Biochemist: The target is a bacterial HTH cro/C1-type domain-containing protein, and the site mixes greasy side chains with acidic ones. How does a 63-residue minibinder cover the first kind without stranding the second away from water?

Target sequence: MTREIPLDTPGEILAEEWLGPMGITQYALAKAIDVPARRINEIVQGKRAITADTAVRLGAFFGVDPQSWMNLQTHYDTEQAREKLGDRLIQIRRNGVANESIASLR

Starting binder: MSEYEEYYKEKDELAELAKENGVDMSEQLEKAKEIIKKKGNPITAIMFLQYHKWMIEEEIKKQ

A model of the two together, with the target as the first chain:
């Protein structure tokens, strides 16, 4: 199923729900969590994923569980992959159903 | 724990912490619901609740 409204990237959420309302610039955030400003900029632009390293740094800065930043990224990535694969997933499921070796898993 | 189970846990924890400390978080609790509706999942709402819980905890430390 294709979403009619695109999911926000994790970077869009960082910018729109956190940085904007708090009045924190990307540069100020990068300095505060000790990463290159380009890393924050690329995340906000949707060009770079939030890694575990960045998630831990963001979690410490904002007072949220780093796992929540990783969940945001994982959710986005999984949904993007579903959209990209589309009908290929239907055929993959059919192949799995037809595969006798899979049924042997004990 | 499902993301929705985690959301309800965080919501209850913020509400309890706010009550114990005389802080009015009713607008924030309502905003968390609105975030779920807008984003279609609870993850950002969980983070929003965690942030406000942390803010109350930091204020307590100043006492």
């Amino acid at each position: 199923m294709t979403r009619e409204i695109p999911l926000d990237t994790p970077g869009e959420i960082l910018a729109e729900e956190w940085l904007g309302p708090m009045g924190i610039t990307q540069y100020a955030l990068a300095k505060a969590i000790d990463v290159p400003a380009r890393r924050i900029n690329e995340i906000v632009q949707g060009k770079r994923a939030i890694t575990a390293d960045t998630a831990v740094r963001l979690g410490a800065f904002f007072g949220v569980d780093p796992q929540s930043w990783m969940n945001l990224q994982t959710h986005y990535d999984t949904e993007q992959a579903r959209e990209k694969l589309g009908d290929r997933l239907i055929q993959i499921r059919r192949n799995g159903v037809a595969n006798e070796s899979i049924a042997s898993l004990r | 724990m499902s993301e929705y189970e985690e959301y309800y846990k965080e919501k209850d924890e913020l509400a309890e912490l706010a009550k114990e400390n005389g802080v009015d978080m009713s607008e924030q609790l309502e905003k968390a619901k609105e975030i779920i509706k807008k984003k279609g999942n609870p993850i950002t709402a969980i983070m929003f609740l965690q942030y406000h819980k942390w803010m109350i905890e930091e204020e307590i430390k100043k006492q």

Structural biologist: Every structure and outcome here comes from prediction, and nothing is measured. At the start, the binder's third helix lays Ile43, Met47, Gln50, Tyr51 and Trp54 across a largely hydrophobic target surface that includes Trp18, Met22, Phe62, Val64 and Leu72. Its second helix faces the target's acidic Asp8 and Glu17. Each trial is compared with the best design so far, the parent sequence.

Biochemist: What happens with K39F+Y51L?

Structural biologist: The modelled interaction gets weaker, so the parent stays. In the second helix, Lys39 forms salt bridges with target Asp8 and Glu17; Phe39 trades these for packing against both residues and Ile13. Leu51 meets target Trp18 and Met22, as tyrosine does. This trial alone cannot assign the blame.

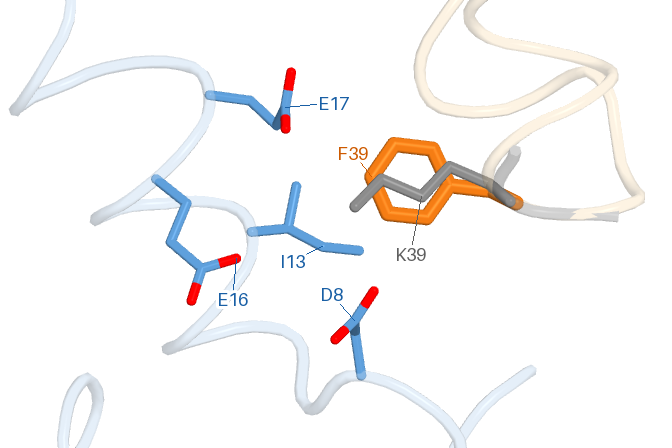
K39F beside target Asp8, Ile13, Glu16 and Glu17, with the old side chain gray, the new one orange and the target's residues blue. Each close-up shows one of several predicted models, with close polar atoms joined by dashes; the text counts only contacts that most of the models share.

Biochemist: And E6N+Q50F?

Structural biologist: Predicted affinity falls sharply, and no reliable complex emerges. Asn6 removes a first-helix negative charge near target Asp65, which looks harmless. Gln50, though, rests against target Val64 and hydrogen-bonds to the Asp65 backbone, a bond phenylalanine's side chain cannot make. I suspect that loss, but the changes are not separated.

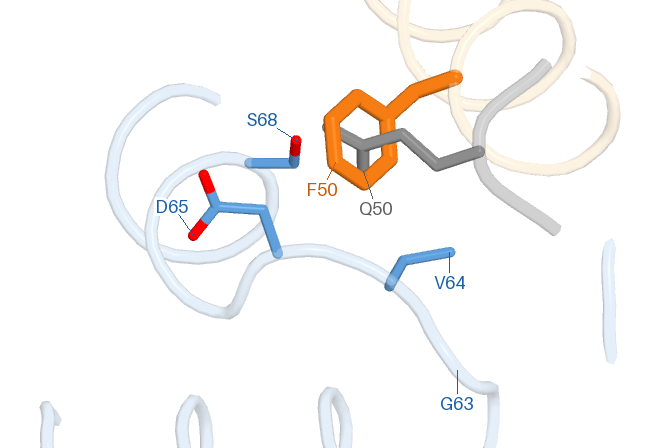
Q50F with target Gly63, Val64, Asp65 and Ser68.

Biochemist: How does M47Y+F48Q fare?

Structural biologist: It is predicted to be strongly deleterious, with no trustworthy placement of the binder. In the parent, Met47 nestles among target Trp18, Val64, Ser68, Trp69 and Leu72, where a rigid tyrosine may not fit. Neighbouring Phe48 only grazes Trp18, but might support the binder's own fold. Either change could be responsible.

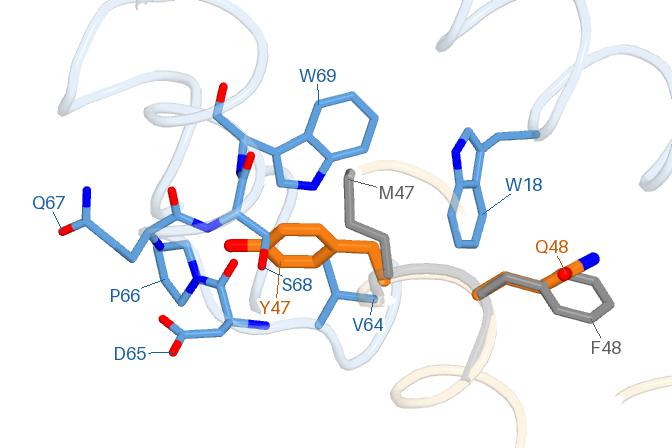
M47Y+F48Q laid onto the earlier design's pose, near target Trp18, Val64, Ser68 and Trp69.

Biochemist: What about K39F+Y51F?

Structural biologist: Predicted affinity rises, and this becomes the parent sequence. Phe39 again lies against target Asp8, Ile13 and Glu17, and Phe51 keeps tyrosine's contacts with Trp18 and Met22. The only difference from the first trial is phenylalanine instead of leucine at 51, so a flat ring probably suits those partners better. Which change drives the gain over the start remains open.

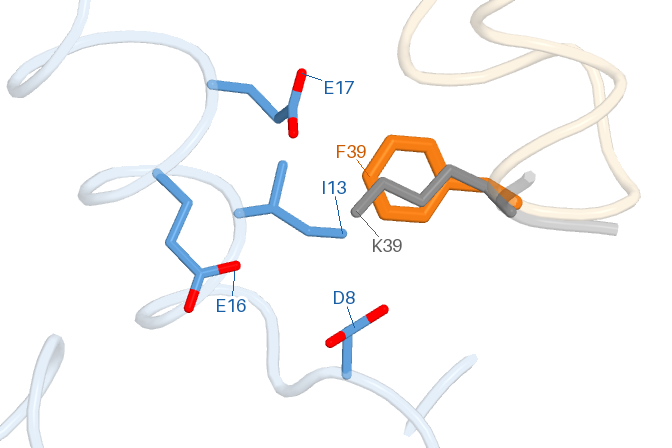
K39F with target Asp8, Ile13, Glu16 and Glu17.

Biochemist: What does E3A do?

Structural biologist: It is predicted to be neutral and is not kept. Neither glutamate nor alanine at this first-helix position holds a consistent contact with the target.

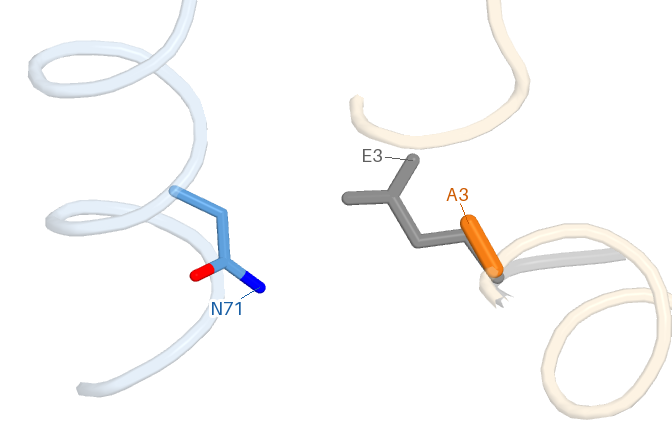
E3A with target Asn71.

Biochemist: And I35L?

Structural biologist: The modelled interaction gets stronger, and Leu35 joins the parent. Ile35, in the second helix, has no lasting target contact, while leucine just brushes target Glu17. That hardly explains the gain. Leucine generally favors helices more than isoleucine does, so it may steady this part of the binder.

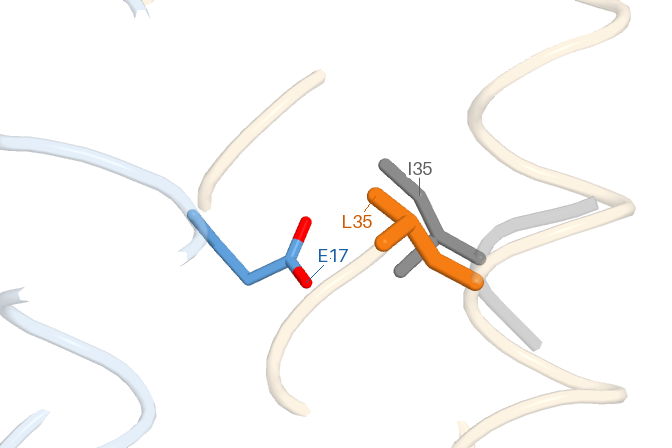
I35L with target Glu17.

Biochemist: What comes of M47L?

Structural biologist: Predicted affinity drops steeply, so methionine stays. Leu47 still touches target Trp18, Val64, Ser68 and Trp69, but no longer reaches Leu72. This single change shows that being hydrophobic is not enough here. The pocket seems to need methionine's long, flexible, unbranched chain, which would also fit the earlier result with tyrosine.

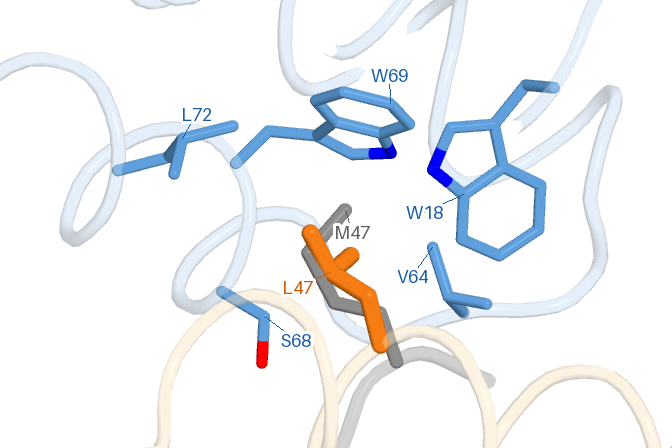
M47L among target Trp18, Val64, Ser68, Trp69 and Leu72.

Biochemist: How about E6W+F39Y?

Structural biologist: The pair is predicted to be beneficial, and both changes are carried forward. Trp6 lies against target Asp65, replacing a like-charge encounter with packing. Tyr39 keeps the ring's contacts with target Asp8, Ile13 and Glu17 and adds a hydrogen bond to Glu17. Binder Lys38 also gains a salt bridge with target Glu16. Both changes make chemical sense beside acidic residues, but neither can claim the credit alone.

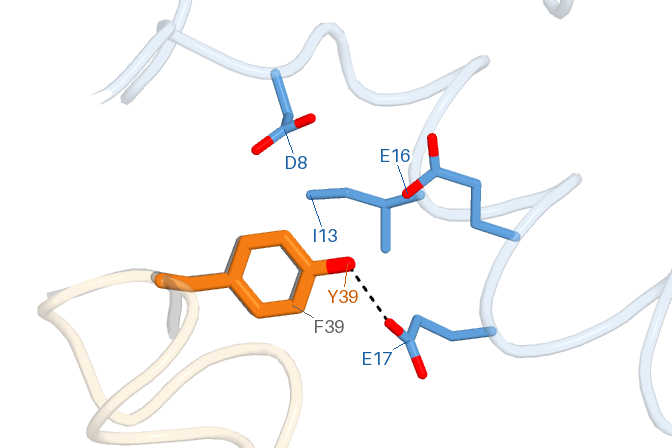
F39Y with target Asp8, Ile13, Glu16 and Glu17.

Biochemist: What is the effect of E16K+F48Y?

Structural biologist: Predicted affinity holds about level, and the parent is retained. The binder's own Glu16, in its first helix, has no regular partner on the target, and neither does lysine there. Tyr48 skims target Trp18 just as phenylalanine does.

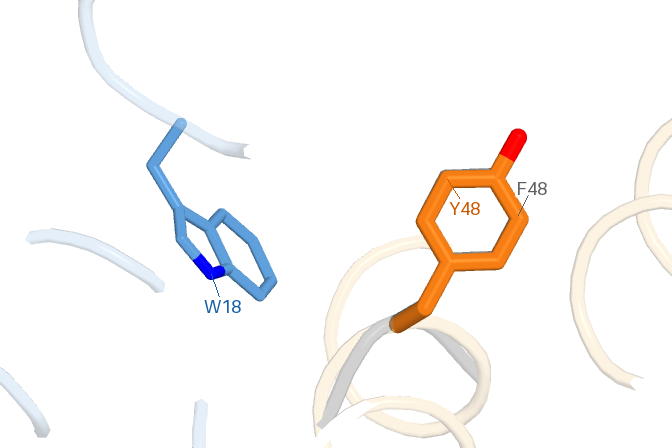
F48Y with target Trp18.

Biochemist: And F48Y alone?

Structural biologist: That is predicted to be neutral too, so Phe48 remains. The added hydroxyl leaves the glancing contact with target Trp18 as it is. This also suggests that the preceding pair hides no large opposing effects.

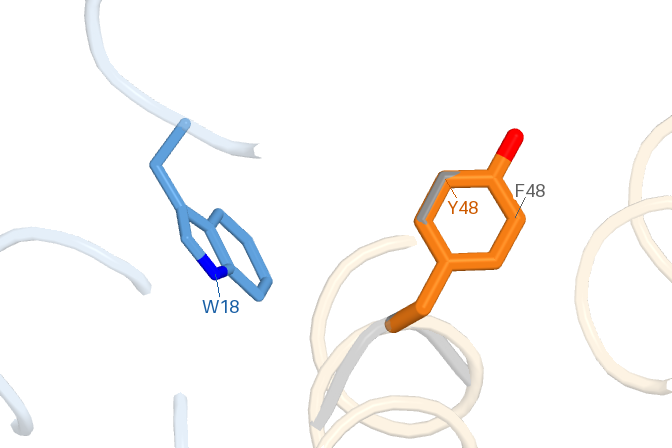
F48Y, as a single change, with target Trp18.

Biochemist: What happens with Q28E?

Structural biologist: The modelled interaction is essentially unchanged, and the change is not adopted. Position 28, in the second helix, engages the target with neither side chain, so the extra charge presumably goes unfelt.

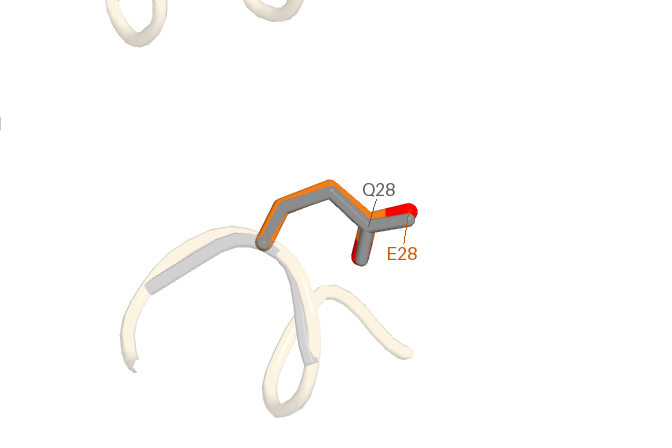
Q28E, with no target residue close enough to be drawn.

Biochemist: How does N41Y turn out?

Structural biologist: It is predicted to be deleterious, and asparagine stays. Asn41, in the loop before the third helix, has only a faint contact with target His75, whereas tyrosine presses against both Leu72 and His75. The extra contact does not explain the decline. Perhaps asparagine helps shape the loop or cap the helix.

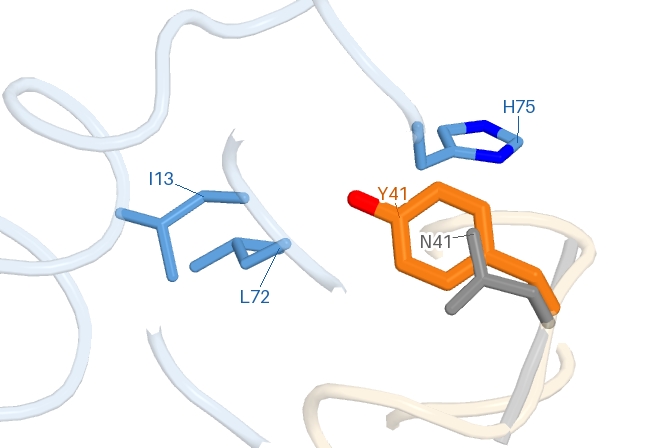
N41Y with target Ile13, Leu72 and His75.

Biochemist: What about Y39F+F51M?

Structural biologist: Predicted affinity falls, and the parent stands. Phe39 keeps its packing but loses the hydrogen bond to target Glu17, and binder Lys38 loses its salt bridge with target Glu16. Met51 retains target Trp18 and Met22 and even reaches Phe62. The result fits a preference for the hydroxyl at 39, the ring at 51, or both.

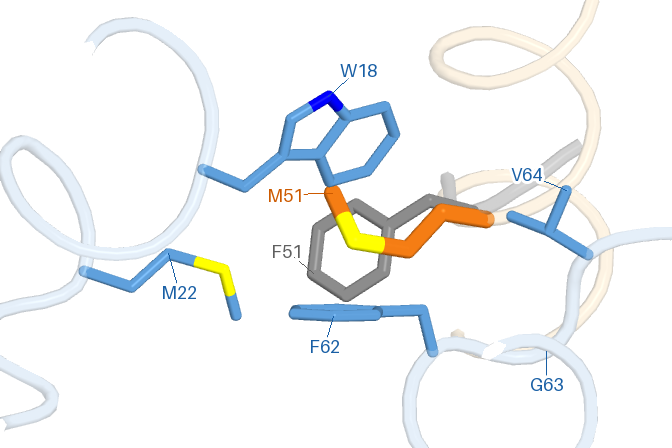
F51M with target Trp18, Met22, Phe62, Gly63 and Val64.

Biochemist: And L35K+F48L?

Structural biologist: The modelled interaction gets much weaker, and the binder's position becomes uncertain. In the current parent, Leu35 sits against target Glu17, while Phe48 is only at the fringe of Trp18. Lysine near glutamate sounds attractive, but these hydrophobic residues may help hold the binder's helices together. That is an inference, and it singles out neither change.

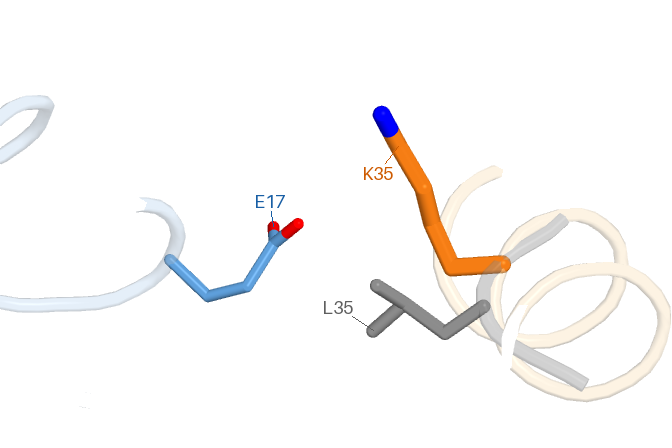
L35K laid onto the earlier design's pose, with target Glu17.

Biochemist: What does E3D+Q50M give?

Structural biologist: A large fall in predicted affinity, so it is set aside. Asp3 grazes target Asn71, as Glu3 does in this parent. Met50 touches target Val64 and Asp65 but cannot make glutamine's hydrogen bond to the backbone, and binder Met47 loses contact with Val64. Since position 3 tolerates alanine, Q50M is the likelier cause.

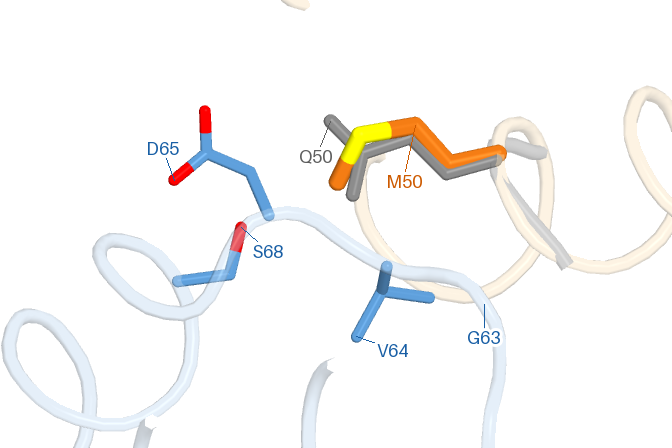
Q50M with target Gly63, Val64, Asp65 and Ser68.

Biochemist: How about K37E+Q50K?

Structural biologist: The pair is predicted to be severely deleterious and is not kept. Position 37, in the second helix, has no persistent target contact either way. Lys50 forms a salt bridge with target Asp65 but gives up the backbone hydrogen bond and the Val64 contact. Elsewhere, binder Trp6 leaves target Asp65 and Trp54 leaves Phe62, although Tyr39 gains a hydrogen bond to target Glu16 and Asn41 settles against His75. The binder appears to shift. Every replacement of Gln50 comes with another change, but all accompany large predicted losses, suggesting that its amide anchors the helix.

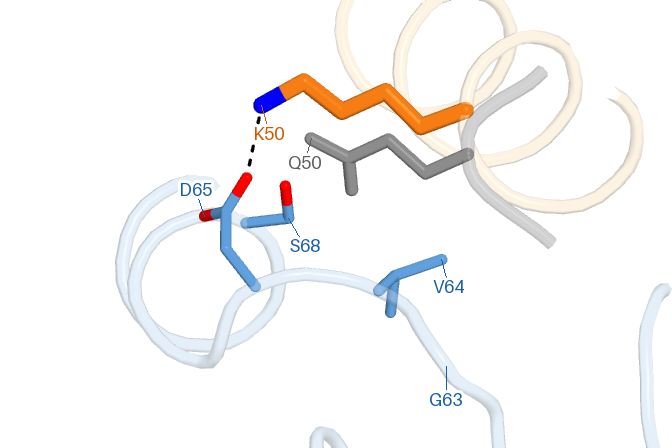
Q50K with target Gly63, Val64, Asp65 and Ser68.

Biochemist: And K38N?

Structural biologist: The modelled interaction weakens, so lysine stays. From the second helix, Lys38 makes salt bridges with target Glu16 and Glu17. The shorter, uncharged asparagine only just reaches Glu17, so the lost charge pairing is the probable cause.

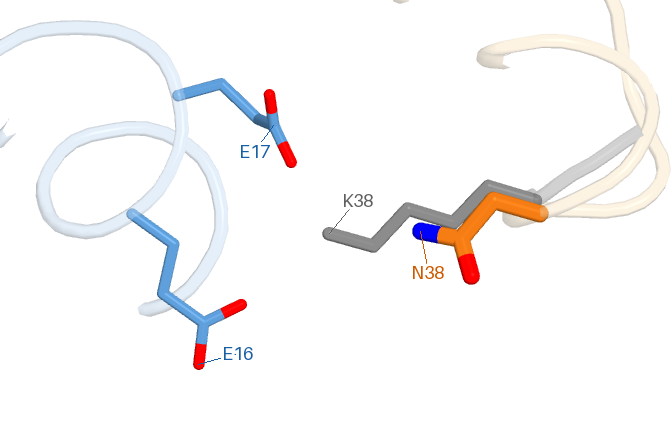
K38N with target Glu16 and Glu17.

Biochemist: Which design comes out best overall?

Structural biologist: The one carrying E6W+I35L+K39Y+Y51F. Its predicted affinity is far above the start's, and its interface is modelled with confidence.

Final binder: MSEYEWYYKEKDELAELAKENGVDMSEQLEKAKELIKKYGNPITAIMFLQFHKWMIEEEIKKQ

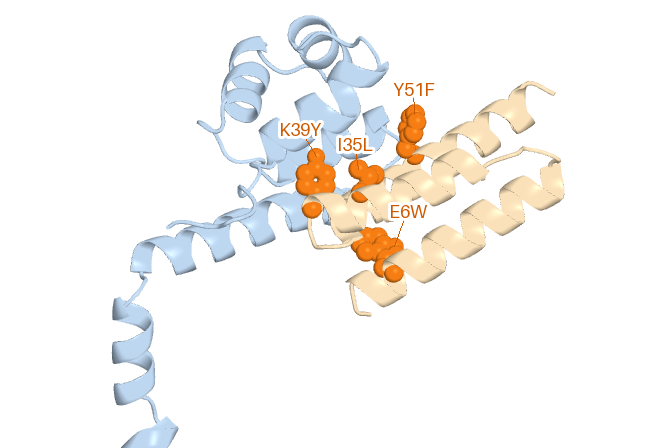
The whole final complex, with the target pale blue, the binder pale orange and the side chains that differ from the start as orange spheres.

Biochemist: So what does this target want from a binder?

Structural biologist: The predictions favor a closely fitted third helix. Flexible Met47 fills the pocket between target Trp18 and Leu72, and Gln50 offers an amide to the Asp65 backbone. At 51, phenylalanine suits target Trp18 and Met22 better than leucine. Ile43 covers target Asn71 and Leu72, and Trp54 covers Phe62 and Gly63, though neither binder position is varied.

Along the acidic edge, the predictions favor positive charge and hydrogen bonding combined with packing. Binder Lys38 pairs with target Glu16 and Glu17, while Lys31, Leu35 and Tyr39 also converge on Glu17. Binder Trp6 takes the place of an acid beside target Asp65, though its own contribution is not isolated.

They argue against branched or bulky replacements for Met47, giving up Gln50 or the charge at 38, and tyrosine at loop position 41. Removing the ring at 48 also looks risky, although it is only tried in pairs. A new contact or salt bridge alone is no assurance of stronger predicted binding.